# Shaping an antibody against L-rhamnose mutarotase

Our starting design is an antibody Fv that sits on L-rhamnose mutarotase from Chloroflexota, mainly through its heavy-chain loops. All structures and effects here come from a prediction model, and real binding may differ.

Target: MKRIGMTWRVDPAHWQAYKDIHLNPWPELLEAIRAVGIHNYSIFAFPDAPNGGRTRVFAYMEYEGDDILEAFAQLAQTEVKKKWDTEVTTWVLPEAFDGSGVQFLPLEQIFFCP

Starting design: VH: EVQLVESGGGVVQPGRSLRLSCAASGFISEFYPLHWVRQAPGKGPEWVAVIRGASGKTHSADSVKGRFTISRDNSFNTLYLQMNSLGPEDTAVYYCARGIVNFFRPLDEGPIDFWGQGTLVTVSS VL: QSVLTQPPSVSGAPGQRVTISCTGSSSNIGDGSYVHWYQQLPGRAPKLLIFDDNKRASGVPDRFSGSKSGTSASLAITGLQTEDEAYYYCQSYDKSTKEWVFGGGTKVTVL

This is the structural model for those sequences.
């Protein structure tokens, strides 16, 4: 069991639409996520930033396979994920915490209580 | 603070071997494919090889297949490129580079978001 | 020889617009593969500029923009400034060869 933490930013102009579609997600997308071995996938929103404008989320998921990159790649090939990516994923902003300038930042696990 | 620091470059004669190293820090390497990319003088970059995630699956360009091998150590902190049967056409600056995989693109279509400073390999005849 | 084709050079005066073309094939750009752009200053490593066709990397000014159509992509620089003088490379993924493929580079000269 791999435990994965990630964070990314969502364009404030699309935040309400982003939140709404995640509260009522497509059943086929949920099936595709489970089919690649991802479980207990939760997305949490950070409160509005003190310096304004951008909305940050944190995600937790569990993965029973050996390499999460293979799960992401398999998911990306599904027709439902391709549809999702043409609209919803376009609302994700570049990440700047580590100087990369691109999306999604994996987080280090520093604590575990089983 | 992502850091990629290449070493092991130098001048070698044709037919010889050389091993490059890349010290990687500042990120959780199991989430990032790592590449070697080279750039000959006055030319654009040329992709050489990739090693992926925790699985350690590798793939190399046809131009170096059978001669070059990408690998990494057990700690995931050091990336290697073993270069055998070197020729003048292999003269280049060799970059260690980090790729990105994310949820909305097919397997290998992500950008290379961070490049090391490079190490020069010169094959002198 | 580079898989993606770019003009060797383009030039413009300060404040002008320049564009850099990047032409691929049906197995890379034409198959819908994303295009990324890199800026390389003399003696430096390439630096990511534009990713996923049209998204700016963090810290990249609004005057840089990217687009893609058919088998080709384009990088545009508006309001050209002297610090924009550099080499620019496009990059994509070729699904038939399973290789990351680059353009030969375009030198932008500011007159």
């Amino acid at each position: 069991m791999k435990r994965i933490g990630m964070t990314w930013r969502v364009d404030p102009a699309h935040w309400q639409a982003y939140k709404d579609i995640h509260l009522n997600p497509w059943p086929e997308l949920l099936e595709a996520i489970r089919a690649v071995g991802i479980h207990n996938y939760s997305i949490f929103a950070f409160p509005d930033a003190p310096n304004g404008g951008r909305t940050r989320v944190f995600a937790y998921m569990e993965y029973e396979g050996d390499d999460i990159l293979e799960a992401f790649a398999q998911l990306a090939q599904t027709e439902v994920k391709k549809k999702w990516d043409t609209e919803v994923t376009t609302w994700v902003l570049p990440e700047a915490f580590d100087g990369s300038g691109v999306q999604f930042l994996p987080l280090e696990q520093i604590f575990f209580c089983p | 603070e992502v850091q990629l620091v290449e070493s092991g470059g130098g001048v070698v004669q044709p037919g010889r071997s050389l091993r490059l190293s890349c010290a990687a820090s500042g990120f959780i390497s199991e989430f990032y494919p790592l590449h070697w990319v080279r750039q000959a003088p006055g030319k654009g970059p040329e992709w050489v090889a990739v090693i992926r995630g925790a699985s350690g699956k590798t793939h190399s360009a046809d131009s170096v297949k059978g001669r070059f091998t990408i690998s990494r150590d057990n700690s995931f902190n050091t990336l290697y490129l073993q270069m055998n049967s070197l020729g003048p056409e292999d003269t280049a600056v060799y970059y260690c580079a980090r790729g990105i995989v994310n949820f909305f693109r097919p397997l290998d279509e992500g950008p290379i978001d961070f490049w090391g400073q490079g190490t020069l390999v010169t094959v002198s005849s | 020889q580079s898989v993606l084709t770019q003009p060797p050079s383009v030039s413009g005066a300060p404040g002008q617009r320049v564009t850099i073309s990047c032409t691929g094939s049906s197995s890379n750009i034409g198959d819908g593969s994303y295009v990324h752009w890199y800026q390389q200053l003399p003696g430096r490593a390439p630096k990511l500029l534009i990713f996923d066709d049209n998204k700016r990397a963090s810290g990249v000014p609004d005057r840089f923009s990217g687009s893609k159509s058919g088998t080709s992509a384009s990088l545009a620089i508006t309001g050209l400034q002297t610090e924009d003088e550099a080499y620019y490379y496009c990059q994509s993924y070729d699904k038939s060869t399973k290789e990351w493929v680059f353009g030969g580079g375009t030198k932008v000269t500011v007159l």

Binder residues and mutations carry HC or LC, for heavy or light chain, and unprefixed residues are the target's. Numbering is sequential along each chain.

From CDR-H3, HC F103 meets target M6, F72 and F104, while HC F104 lies against D85, T89, Q103 and F104. CDR-H1 covers I4, I68 and the P106 loop, CDR-H2 reaches D67 and E70, and the light chain touches the loop around A96. Each trial mutates the template, the best design so far.

## HC E30M and LC R56V

HC E30, in CDR-H1, grazes K2 and L69, and LC R56, in CDR-L2, grazes P94. Does this pair of mutations weaken or strengthen predicted binding?

It weakens it greatly, and the model can no longer place the antibody reliably. Both mutations remove a charge, but such faint contacts do not explain the loss.

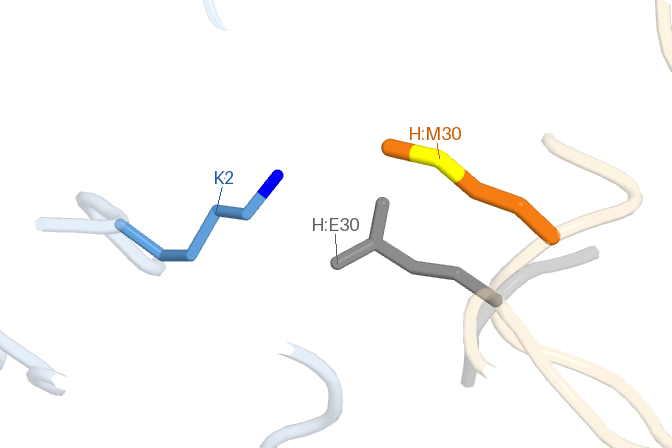
HC E30M beside target K2, with the old side chain gray, the new one orange and target residues blue. These views use one predicted model apiece and draw its polar contacts as dashes; the text follows the consensus of the predictions, so the two can differ.

## HC P33F

HC P33, in CDR-H1, only brushes L69. Does the P33F variant weaken or strengthen the modelled association?

It does neither, and the template stays. The ring meets L69, as does HC L107, but CDR-H2 loses some contact with D67 and E70. Gain and loss may cancel.

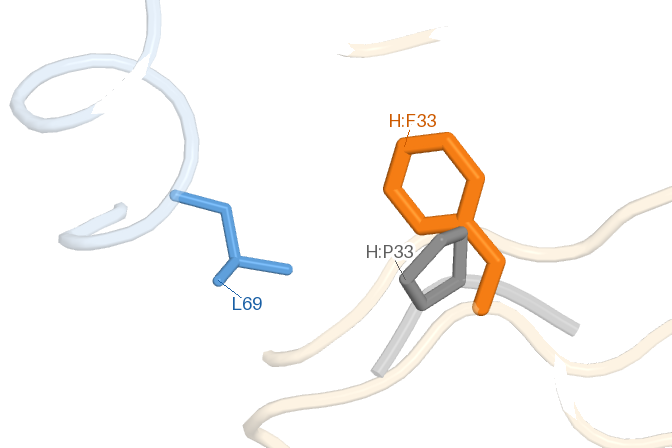
HC P33F with target L69.

## HC I28L and HC L107T

HC I28, in CDR-H1, rests on target P106, L107 and E108, and HC L107, in CDR-H3, touches A73. Tell me, do these mutations compromise predicted binding?

They don't; they strengthen it, and both enter the template. HC L28 keeps the same partners, while HC T107 lets go of the target. Leucine may fit the loop better, or threonine may suit an exposed position, but we cannot separate the two.

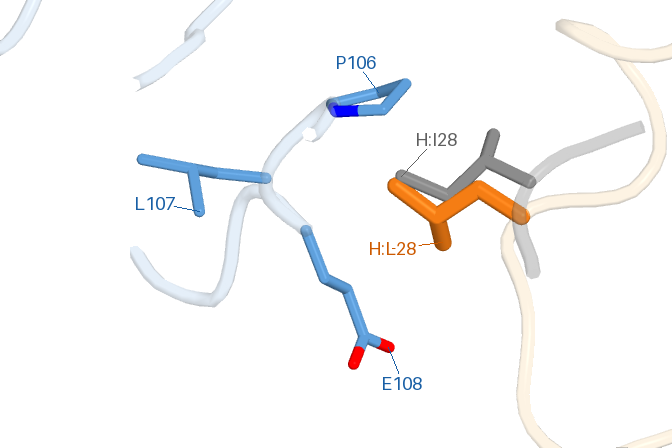
HC I28L with target P106, L107 and E108.

## HC V101P

HC V101, in CDR-H3, leans on L69. Is the V101P variant predicted to bind more tightly than the template?

No, less tightly. Proline only skims L69, HC F104 loses W8, and HC P106 loses F72 and A73. Proline restricts the backbone, which this version of the loop may accommodate poorly.

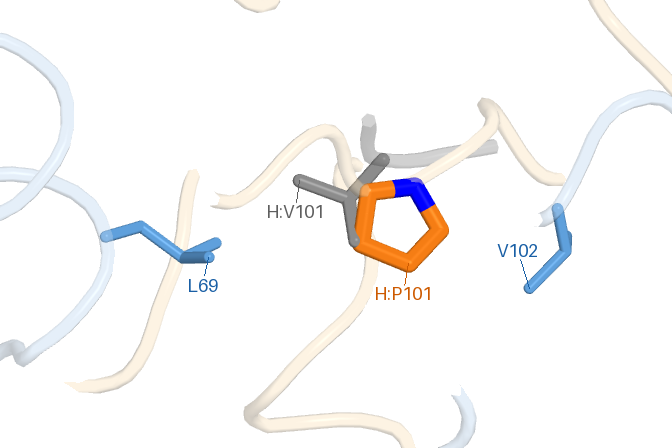
HC V101P with target L69 and V102.

## HC F31I and HC S55K

HC F31, in CDR-H1, lies against I4, I68 and P106, and HC S55, in CDR-H2, hydrogen-bonds to D67. Do these mutations weaken or strengthen computed binding?

They weaken it sharply, leaving no dependable placement. Isoleucine may cover the hydrophobic patch less well, and lysine, despite its complementary charge, may be too long to replace serine at D67. Either could be responsible.

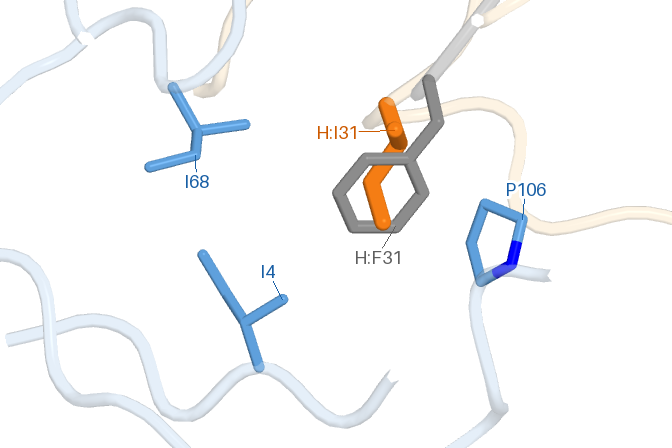
HC F31I with target I4, I68 and P106.

## HC P33Y

In the current template, HC P33 has no lasting target contact. Does the P33Y variant weaken or strengthen the predicted association?

It strengthens it and becomes the template. Tyrosine makes no lasting contact either, though HC P106 gains L69 and HC Y32 loses target P106. The benefit may be indirect. The contacts don't explain why tyrosine helps where phenylalanine, on an earlier template, did not.

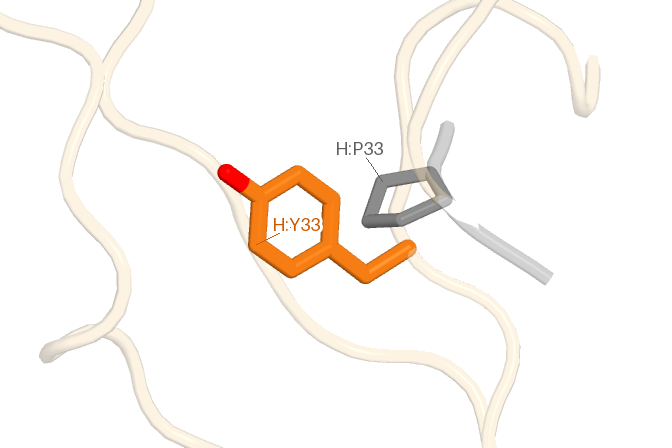
HC P33Y, with no target residue close enough to draw.

## HC L28A and HC I112F

HC L28 covers target P106, L107 and E108, while HC I112, in CDR-H3, makes no regular contact. Do these mutations compromise modelled binding?

Yes, they do, and the template stands. Neither new residue engages the target, and HC N102 loses target F104. Alanine is probably too short to reach the loop, though HC I112F may share the blame.

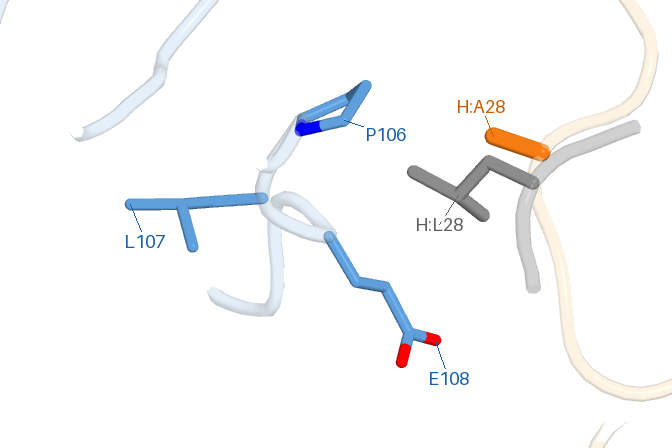
HC L28A with target P106, L107 and E108.

## HC P106W

HC P106, in CDR-H3, sits against the helix at L69, F72 and A73. Is the P106W variant expected to bind more tightly than the template?

No, far less tightly. Tryptophan keeps those partners, but HC F103 loses M61 and I68, and HC N102 loses target F104. Trading a compact, rigid residue for a bulky one probably displaces the neighbouring part of the loop.

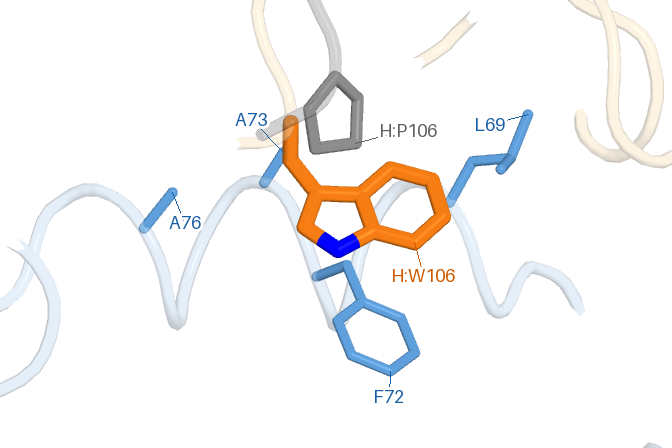
HC P106W with target L69, F72, A73 and A76.

## HC E30Y

HC E30 makes only glancing contact with L69. Does E30Y weaken or strengthen predicted binding?

It weakens it. Tyrosine reaches K2 and I68, but HC F31 loses I68, the salt bridge from HC K57 to E70 breaks, and HC F104 loses a backbone hydrogen bond to K81. The new contacts seem to cost more than they return.

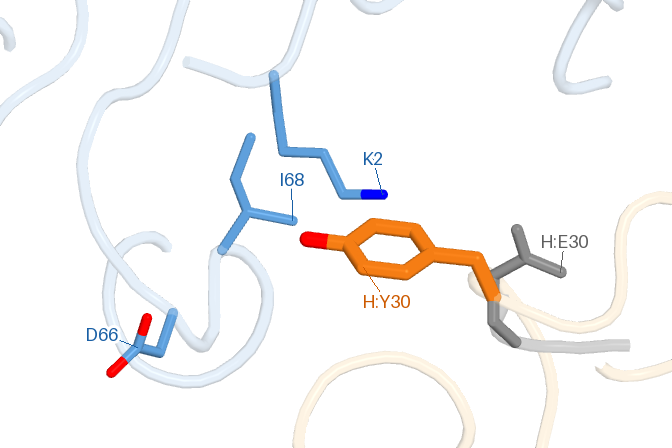
HC E30Y with target K2, D66 and I68.

## HC V101P and HC I112F

HC V101 touches L69, and HC I112 stays clear of the target. Does this variant weaken or strengthen the computed association?

It weakens it. Proline keeps L69 and phenylalanine finds no partner, while HC F103 loses M61 and HC R105 loses its salt bridge to D85. HC I112F evidently does not make the loop hospitable to proline.

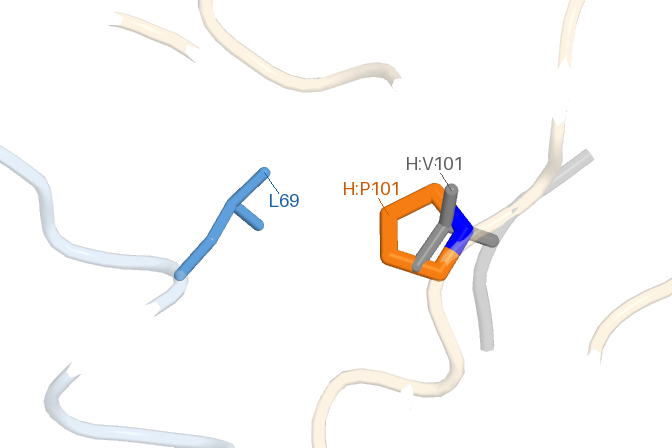
HC V101P with target L69.

## HC F31W and HC N102H

HC F31 now contacts I68 and P106, and HC N102, in CDR-H3, lies against target F104. Do these mutations compromise predicted binding?

Yes, severely. Tryptophan adds I4 and L69, but histidine leaves target F104 and merely brushes Q103, and the HC R105 salt bridge to D85 breaks. Disruption in CDR-H3 may outweigh the wider coverage, though this pair cannot tell us what tryptophan does alone.

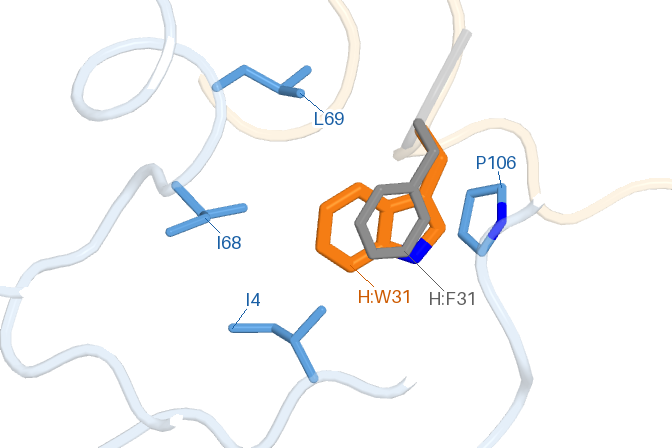
HC F31W with target I4, I68, L69 and P106.

## HC L28A and HC I100G

HC L28 rests on the P106 loop, and HC I100, in CDR-H3, touches V102. Is this variant predicted to bind more tightly than the template?

No, much less tightly. Both positions lose their contacts and the antibody shifts. HC N102 gains a hydrogen bond to Q103, but HC V101 leaves L69 and HC F104 leaves W8. Both mutations remove hydrophobic surface, apparently without enough compensation.

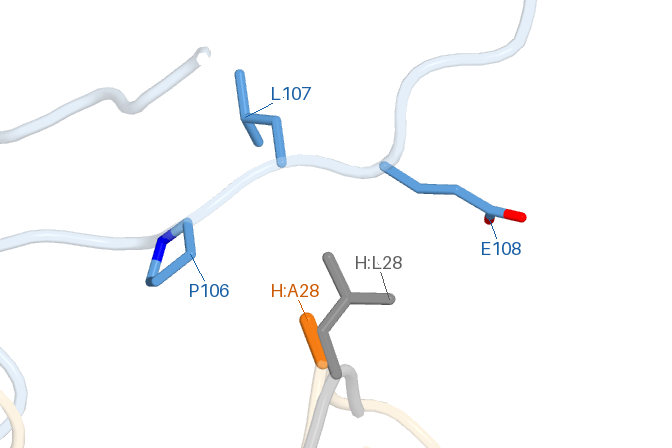
HC L28A with target P106, L107 and E108.

## HC N102H

HC N102 lies against target F104. Does N102H alone weaken or strengthen modelled binding?

It weakens it greatly. Histidine finds no stable partner and the antibody moves, with HC F103 losing M61 and I68 and HC F104 losing W8. The ring probably fits poorly where the smaller amide sat, and this could account for the loss seen alongside HC F31W.

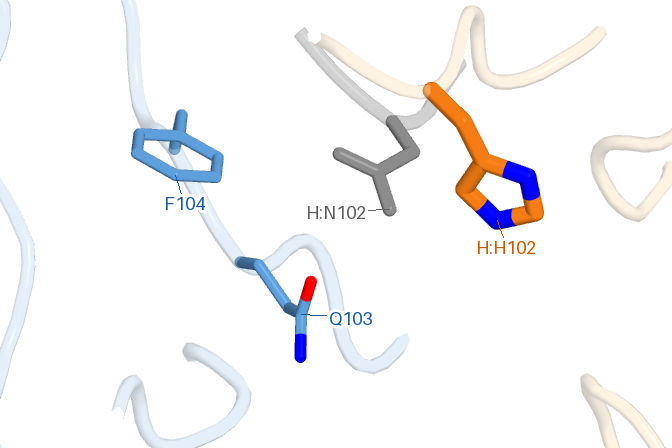
HC N102H with target Q103 and F104.

## HC Y32W and HC N102H

HC Y32, in CDR-H1, just skims target P106, and HC N102 contacts target F104. Does this variant weaken or strengthen the predicted association?

It weakens it heavily. Tryptophan reaches V102, but histidine is again disengaged and HC F103 loses M61. Histidine is the likely cause, and tryptophan does not rescue it.

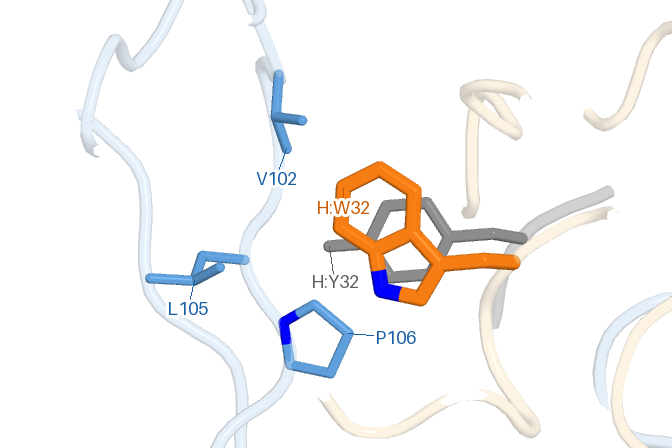
HC Y32W with target V102, L105 and P106.

## HC I100G and HC V101P

HC I100 touches V102, and its neighbour HC V101 touches L69. Tell me, does mutating both compromise predicted binding?

It doesn't; it strengthens it greatly, and both join the template. The antibody shifts, and although glycine contacts nothing, proline now nestles against M6, F72 and target P106. HC Y33 reaches L69, HC Y32 regains target P106, and HC N102 hydrogen-bonds to Q103, while HC F103 gives up I68 and L69.

Glycine's backbone freedom plausibly lets the rigid proline settle into this hydrophobic patch. Proline fared worse without glycine, and glycine fared much worse alongside HC L28A, so the benefit appears to depend on context.

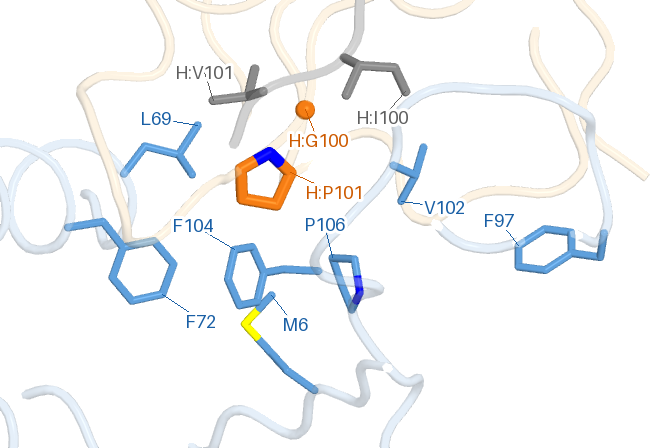
HC V101P and HC I100G with target M6, L69, F72, F97, V102, F104 and P106.

## HC F104L

HC F104, in CDR-H3, now spans target D85, V88, T89, V92, Q103 and F104. Is the F104L variant expected to bind more tightly than the template?

No, far less tightly. Leucine keeps only T89, and LC K55 loses its hydrogen bonds to that residue. Hydrophobicity alone seems insufficient where a broad ring bridges helix and loop.

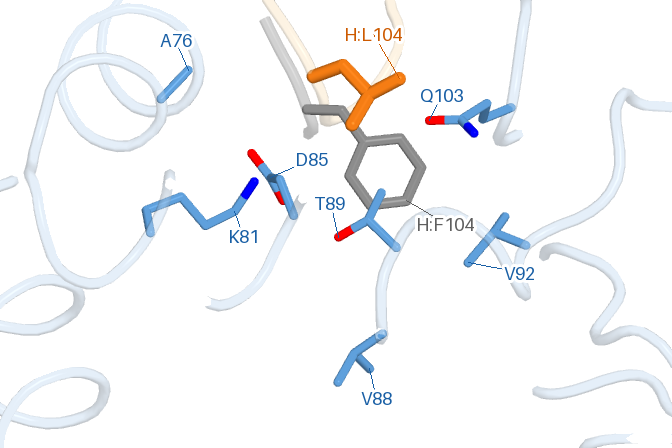
HC F104L with target A76, K81, D85, V88, T89, V92 and Q103.

## HC N102G and HC F104L

HC N102 hydrogen-bonds to Q103 and touches target F104, while HC F104 bridges the D85 helix and the Q103 loop. Do these mutations weaken or strengthen predicted binding?

They weaken it greatly. Glycine only grazes L69 and F72. Leucine touches T89 and target F104 and makes a backbone hydrogen bond to K81, but HC P101 loses M6 and F72. Since leucine is costly by itself, glycine's share is uncertain.

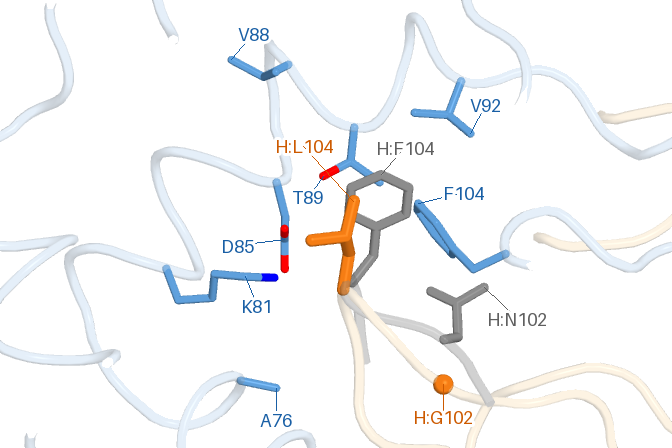
HC F104L and HC N102G with target A76, K81, D85, V88, T89, V92 and F104.

## What this target wants

The best design carries HC I28L, P33Y, I100G, V101P and L107T. It is predicted to bind far better than the start, with a confidently modelled interface.

Final design: VH: EVQLVESGGGVVQPGRSLRLSCAASGFLSEFYYLHWVRQAPGKGPEWVAVIRGASGKTHSADSVKGRFTISRDNSFNTLYLQMNSLGPEDTAVYYCARGGPNFFRPTDEGPIDFWGQGTLVTVSS VL: QSVLTQPPSVSGAPGQRVTISCTGSSSNIGDGSYVHWYQQLPGRAPKLLIFDDNKRASGVPDRFSGSKSGTSASLAITGLQTEDEAYYYCQSYDKSTKEWVFGGGTKVTVL

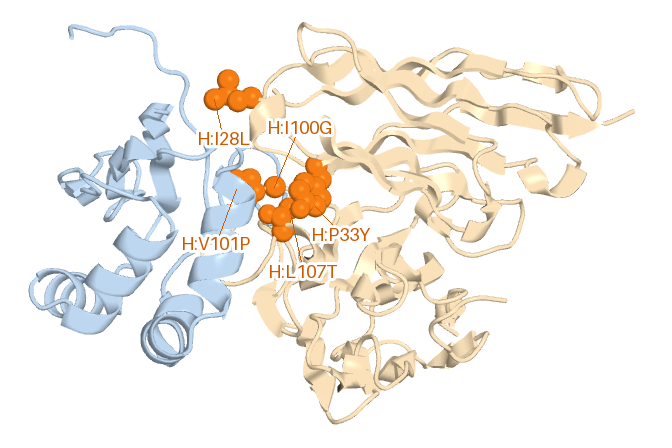
The final complex, with the target pale blue, the binder pale orange and side chains that differ from the start as orange spheres.

The predictions favor a CDR-H3 that fits the hydrophobic surface around target M6, W8, F72 and F104. That means flexible HC G100 paired with rigid HC P101, a small amide at HC N102 for Q103, aromatic rings at HC F103 and HC F104, and compact HC P106 against the helix at A73.

In CDR-H1, they favor a leucine-sized side chain at HC 28 for the P106 loop, phenylalanine at HC 31 over I4 and I68, and tyrosine at HC 33 beside L69. Polar contacts complete the modelled interface, with HC R98 pairing with D98, LC K55 with T89, and the LC S58 backbone with S100.

They argue against histidine at HC 102, leucine at HC 104, tryptophan at HC 106, tyrosine at HC 30, and proline at HC 101 without its glycine. Alanine at HC 28 also looks unfavorable, though it was only tried in pairs. On this target, a new contact is a poor bargain if it unseats CDR-H3.